The target is an acyl carrier protein from a candidate division KSB1 bacterium, and the sequence shown may be just one domain of it.

Target sequence: MNKKESASMTNDIITEVKEVIGSSVKTGIAPENMPDDLRLAGDSLDSMAVTSLVLGLEEHFGFTFDDEDLSAEAFETVATLSQLVEKKLNGVHA

The binder is an 84-residue minibinder with this starting sequence: PSKKEILEMPKNDLKDRLRKLGDELDVSADQGLKDADKAFDALDKEDLNPEELSAEIFIAEMKILLKVIKKAMRKAAAEAAKNN

A model of the two together, with the target as the first chain:
Amino acid sequence: MNKKESASMTNDIITEVKEVIGSSVKTGIAPENMPDDLRLAGDSLDSMAVTSLVLGLEEHFGFTFDDEDLSAEAFETVATLSQLVEKKLNGVHA
Amino acid sequence: PSKKEILEMPKNDLKDRLRKLGDELDVSADQGLKDADKAFDALDKEDLNPEELSAEIFIAEMKILLKVIKKAMRKAAAEAAKNN
Repeated sequence: MNKKESASMTNDIITEVKEVIGSSVKTGIAPENMPDDLRLAGDSLDSMAVTSLVLGLEEHFGFTFDDEDLSAEAFETVATLSQLVEKKLNGVHA
Repeated sequence: PSKKEILEMPKNDLKDRLRKLGDELDVSADQGLKDADKAFDALDKEDLNPEELSAEIFIAEMKILLKVIKKAMRKAAAEAAKNN
């Protein structure tokens, strides 16, 4: 039972996304306590808060969201948003 | 507005809200209106449920607000360059 897998890239990105949420908007939940299925766009965050989060993610991770990236599915939860962030980071390797 | 508030609004009122938001903030709402029409068509074809529709309208409004903020950021950058 000595097999240790590194944390997945998704898990590391989720942690950073939670920290960006905590610094960009007010949720009342500390980043370390945010569930991965925390609902975001139109649930815990209004449209202005989501806009602030988008800008915070672009600044933190160093990419720019395209219009196609800004979808209801992607911004539904912390987990789906983190999957989008991972996709953006993998596409910006050049 | 929240997705709950969007669910309670008539289709034409949602489109008027998006248009007026763009007009009042001097940005184009054209893409948001196209996205809203696409979502309404999908709802009529039962390819979306009402909650999915409300999420699409929420994103359309968010995109308009993002344009406003990015426009303001470009304007501030242009003013800073002008002072040189």

The site spans the target's helical residues S47 to E58, together with D67, F75 and loop residues such as R39, A41 and L70. The binder meets it mainly with its third helix. All structures and binding outcomes here are computed estimates, and none has been measured.

## Mutant 1

Binder K70, in helix 3, rests against target L55 and forms a salt bridge with E58. What follows from K to M at position 70?

Result: The predicted effect is negative, and no reliable pose emerges. Methionine is long but uncharged, so the missing salt bridge is the likely cause.

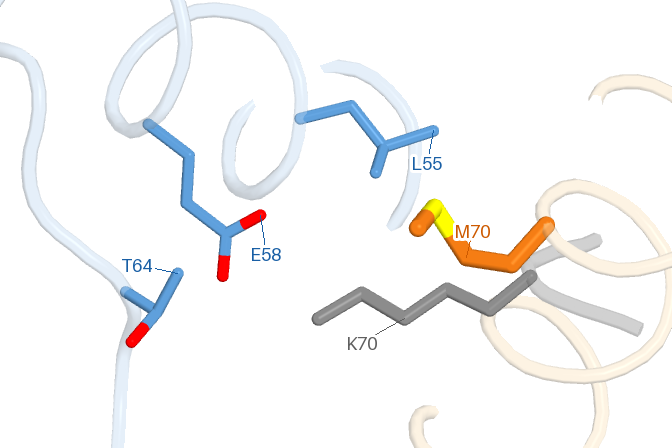
K70M near target L55, E58 and T64, with the old side chain gray, the new one orange and target residues blue. The close-ups each come from a single predicted structure, whose polar contacts are dashed; the discussion ignores those that don't recur across predictions.

## Mutant 2

How does K to I at position 70, the same binder lysine beside target L55 and E58, compare with the parent sequence?

Result: This mutant is predicted to bind worse and cannot be placed confidently. Neither hydrophobic replacement can pair with E58, suggesting that charge matters here.

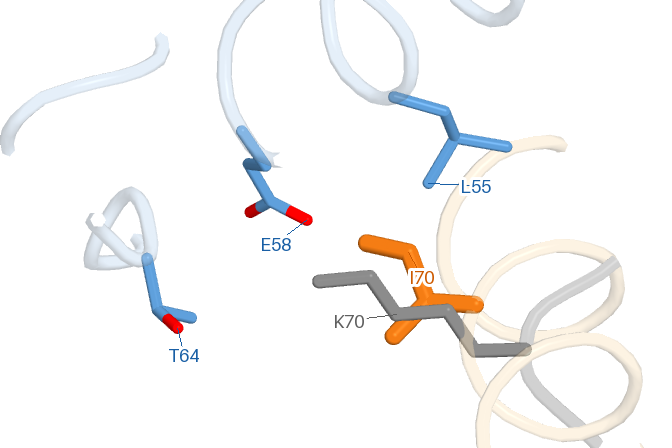
K70I with target L55, E58 and T64.

## Mutant 3

Binder P1, in the terminal loop, grazes target S47, while L65 in helix 3 lies against S47 and M48. What happens with P to M at position 1 plus L to Y at position 65?

Result: The mutant is expected to be a stronger binder and becomes the parent sequence. M1 hydrogen-bonds to target S47 through its backbone, as E61 now does too in a new bond of its own. Y65 extends to T51, which binder I69 leaves. Either replacement could be responsible.

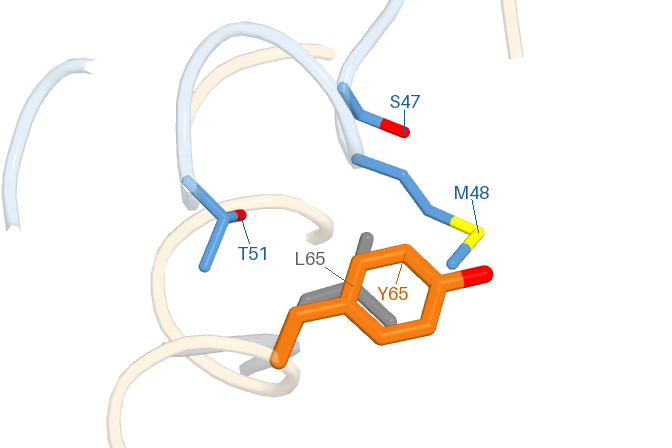
L65Y with target S47, M48 and T51.

## Mutant 4

Binder K63, in helix 3, touches target D67 and L70, with a salt bridge and a backbone hydrogen bond to D67. What does K to W at position 63 do?

Result: Predicted binding is worse, with no dependable pose. A bulky, neutral ring probably fits poorly where a flexible lysine met an acid and exposed backbone.

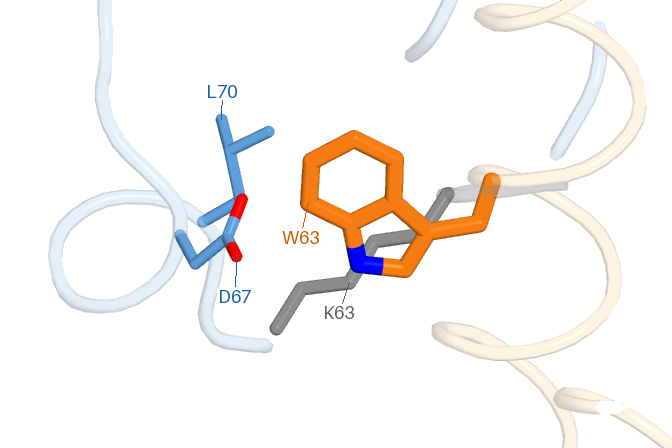
K63W with target D67 and L70.

## Mutant 5

Binder S2, in the terminal loop, only brushes target G42 and D46. What is the effect of S to W at position 2?

Result: A weaker binder is expected. W2 settles against target D46, perhaps shielding its charge from water without offering a good partner.

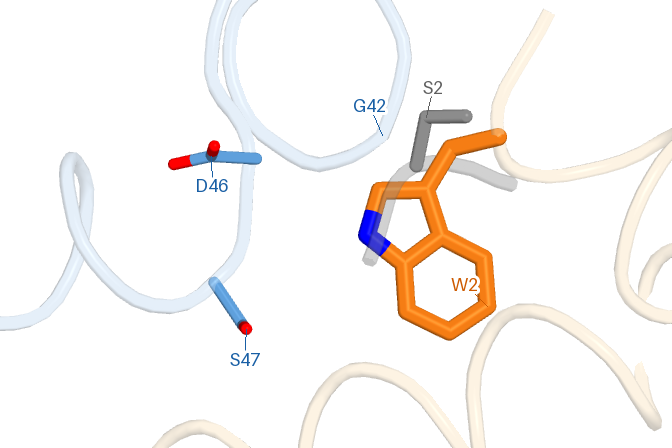
S2W with target G42, D46 and S47.

## Mutant 6

Binder L66, in helix 3, sits against target T51, V54 and L55. How does L to V at position 66 fare?

Result: Predicted binding is about unchanged, so leucine stays. The shorter valine keeps T51 and V54 but misses L55, and binder M62 loses T51. These contacts appear dispensable.

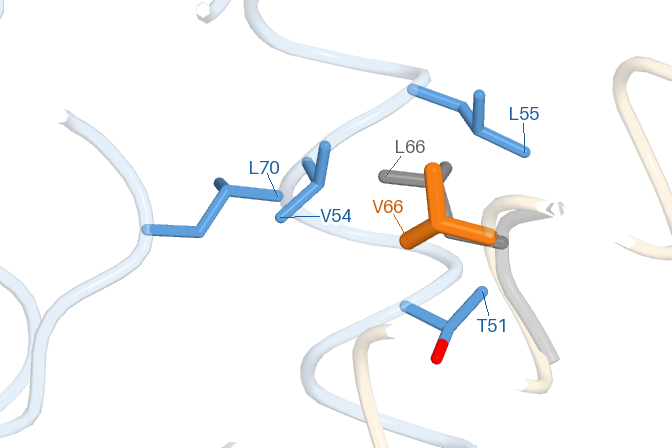
L66V with target T51, V54, L55 and L70.

## Mutant 7

Binder M62, in helix 3, contacts target V50, T51 and L70, with a backbone hydrogen bond to T51. What comes of M to L at position 62?

Result: The predicted effect is neutral, and methionine is retained. L62 touches V50 and T51, but the L70 contact, the hydrogen bond and binder K63's salt bridge disappear. Keeping a similar-sized hydrophobic side chain may be enough.

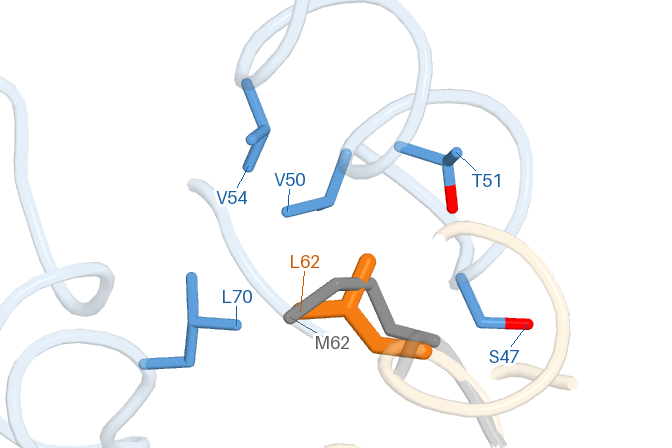
M62L with target S47, V50, T51, V54 and L70.

## Mutant 8

Binder A55, in helix 3, just reaches target A72. Does A to L at position 55 change the prediction?

Result: The mutant is predicted to bind about as well as the parent sequence and is not adopted. Leucine meets target A41 and A72, but these small side chains may offer little surface to bury.

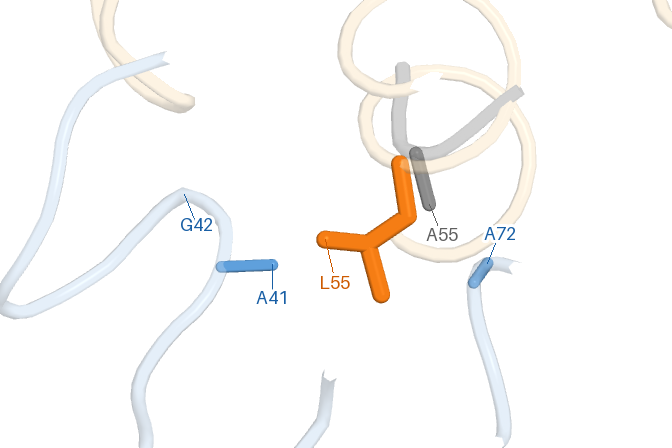
A55L with target A41, G42 and A72.

## Mutant 9

Binder E61, in helix 3, leans on target S47 and hydrogen-bonds to it. What about E to S at position 61?

Result: The predicted effect is negative. Serine keeps a hydrogen bond to S47 but loses the packing, so glutamate's length or charge probably contributes.

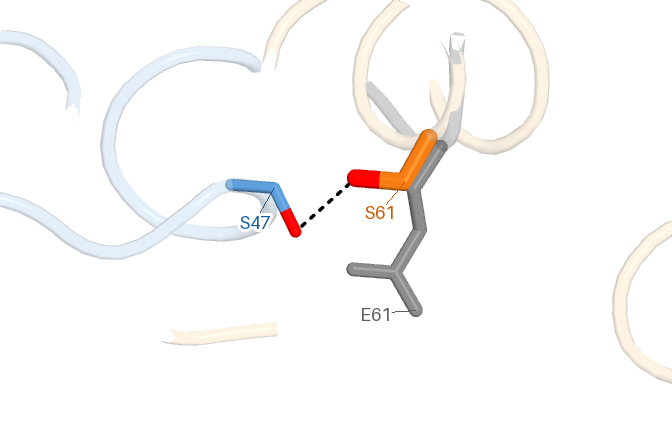
E61S with target S47.

## Mutant 10

In helix 3, binder F58 covers target A41, G42, L45, D46, S47 and V50, while I59 contacts S71 and A72. What follows from F to N at position 58 plus I to S at position 59?

Result: The mutant is predicted to bind far worse and has no trustworthy pose. Smaller polar side chains probably strip away a hydrophobic anchor, though the loss cannot be assigned to either replacement alone.

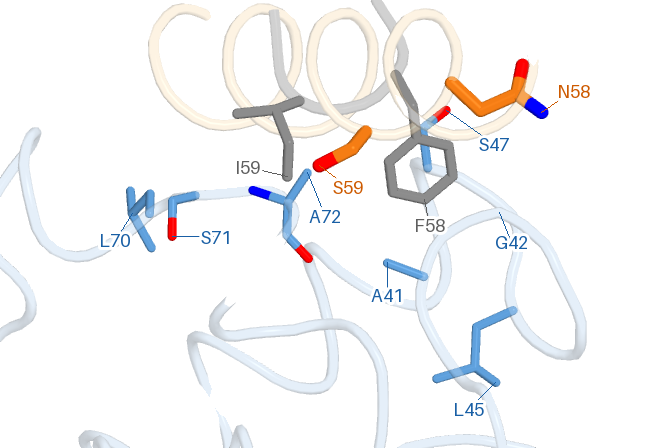
F58N and I59S laid onto the earlier pose, with target A41, G42, L45, S47, L70, S71 and A72.

## Mutant 11

Binder L66 still contacts target T51, V54 and L55. What does L to R at position 66 bring?

Result: Little change in binding is predicted, and leucine remains. R66 trades those contacts for a salt bridge with target E58, a hydrogen bond to the F65 backbone and packing against L70. Binder K63 loses its salt bridge, so gains and losses may cancel.

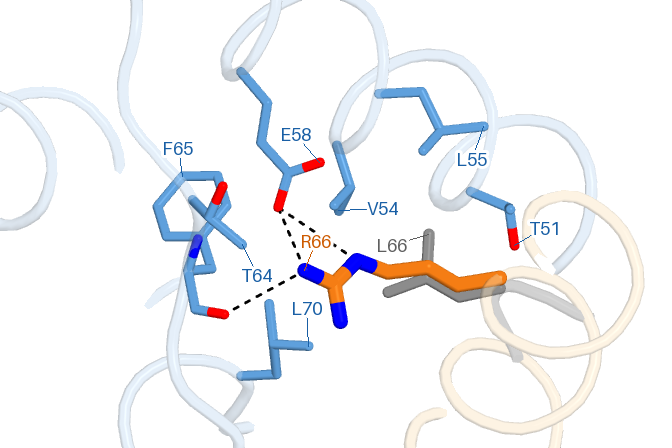
L66R with target T51, V54, L55, E58, T64, F65 and L70.

## Mutant 12

Binder F58 spreads across target A41, G42, L45, D46, S47 and V50. How does F to I at position 58 perform?

Result: The predicted effect is positive, and I58 joins the parent sequence. It touches only D46, S47 and V50, and binder L66 loses T51. A compact hydrophobic side chain may fit better than the ring. Binder K3 also no longer lies near target R39, possibly easing repulsion.

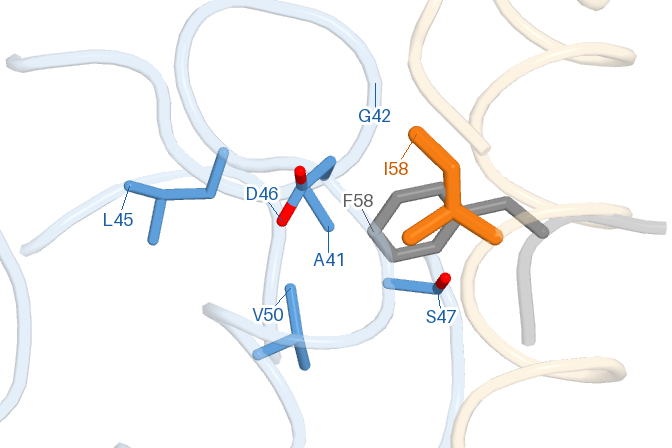
F58I with target A41, G42, L45, D46, S47 and V50.

## Mutant 13

In this parent sequence, binder L66 touches target V54 and L55. What does L to V at position 66 do here?

Result: Expected binding stays about level, so leucine is kept. Valine holds only V54, again suggesting a tolerant position.

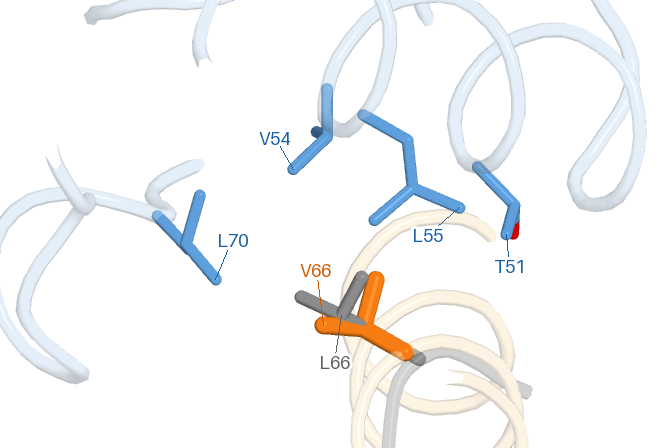
L66V with target T51, V54, L55 and L70.

## Mutant 14

Binder G32, in helix 2, has no consistent contact with the target. What is the effect of G to A at position 32?

Result: This mutant is expected to be a much stronger binder and becomes the parent sequence. A32 makes no consistent target contact either. Binder I58 gains target A41 and L66 regains T51, while M1 loses its hydrogen bonds to S47 and E56 leaves A72. Alanine favors helices more than glycine does, so it may steady the fold behind the interface.

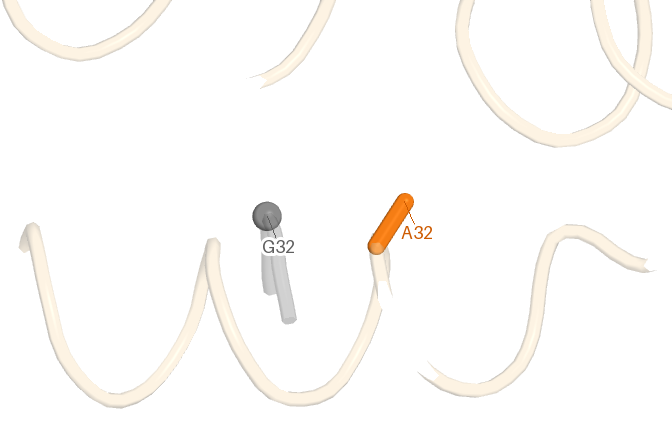
G32A, with the old binder laid onto the new pose and no target residue close enough to draw.

## Mutant 15

Neither binder M1 nor D23, in helix 1, now contacts the target consistently. What happens with M to P at position 1 plus D to K at position 23?

Result: A much weaker binder is predicted. P1 grazes target D46, and K23 makes no lasting contact. Binder D35 now lies near the like-charged target D67, and K63 stops packing against D67. These shifts may contribute, but the replacements' shares are unclear.

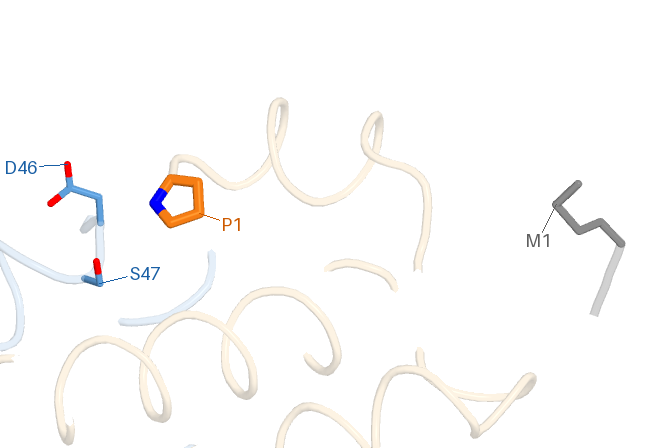
M1P, with the old binder laid onto the new pose, near target D46 and S47.

## Mutant 16

With binder M1 still lacking a regular target contact, what does M to P at position 1 do alone?

Result: Predicted binding is worse, though less so than with the pair, suggesting that the replacement at position 23 added to that loss. P1 brushes target D46 and S47, and binder L66 loses T51. The contacts do not clearly explain the preference for methionine.

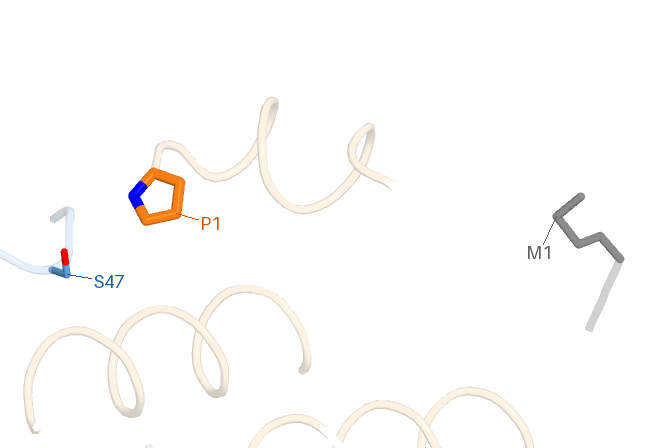
M1P, with the old binder laid onto the new pose, near target S47.

## Mutant 17

Binder S54, in helix 3, lightly touches target G42. What follows from S to A at position 54?

Result: The mutant is predicted to bind worse. A54 has no regular target contact, and binder I58 loses A41 and D46, although M1 hydrogen-bonds to S47 again and K3 pairs with D43. Serine may help seat this part of the helix.

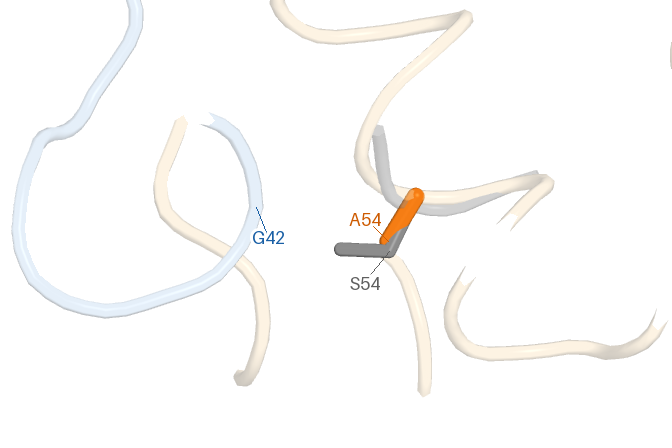
S54A with target G42.

## What the target favors

The best design is mutant 14, which carries M1, A32, I58 and Y65. It has a confidently modelled interface and is predicted to bind far better than the starting design.

Final sequence: MSKKEILEMPKNDLKDRLRKLGDELDVSADQALKDADKAFDALDKEDLNPEELSAEIIIAEMKIYLKVIKKAMRKAAAEAAKNN

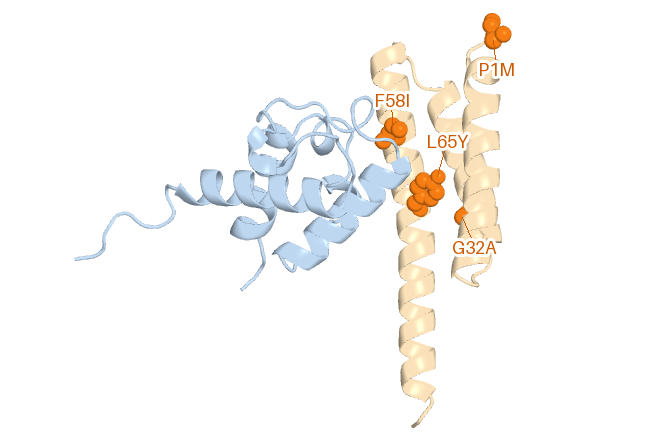
The final complex, with the target pale blue, the binder pale orange and side chains that differ from the start as orange spheres.

The predictions favor a hydrophobic face on binder helix 3. I58 sits over target A41, D46, S47 and V50, and I59 over S71, A72 and F75. M62, Y65, L66 and I69 cover the target surface around M48, T51, V54 and L55. Position 58 prefers isoleucine to phenylalanine, while 62 tolerates leucine and 66 accepts valine or arginine.

Charged binder residues complete the interface: K70 pairs with target E58, K63 with D67 and the untested E51 with R39, while E61 hydrogen-bonds to S47. The predictions also favor the binder's M1, S54 and especially A32, despite little or no direct contact.

They argue against hydrophobic replacements for either lysine, small polar residues at 58 and 59 together, serine at 61, tryptophan at 2 and probably lysine at 23.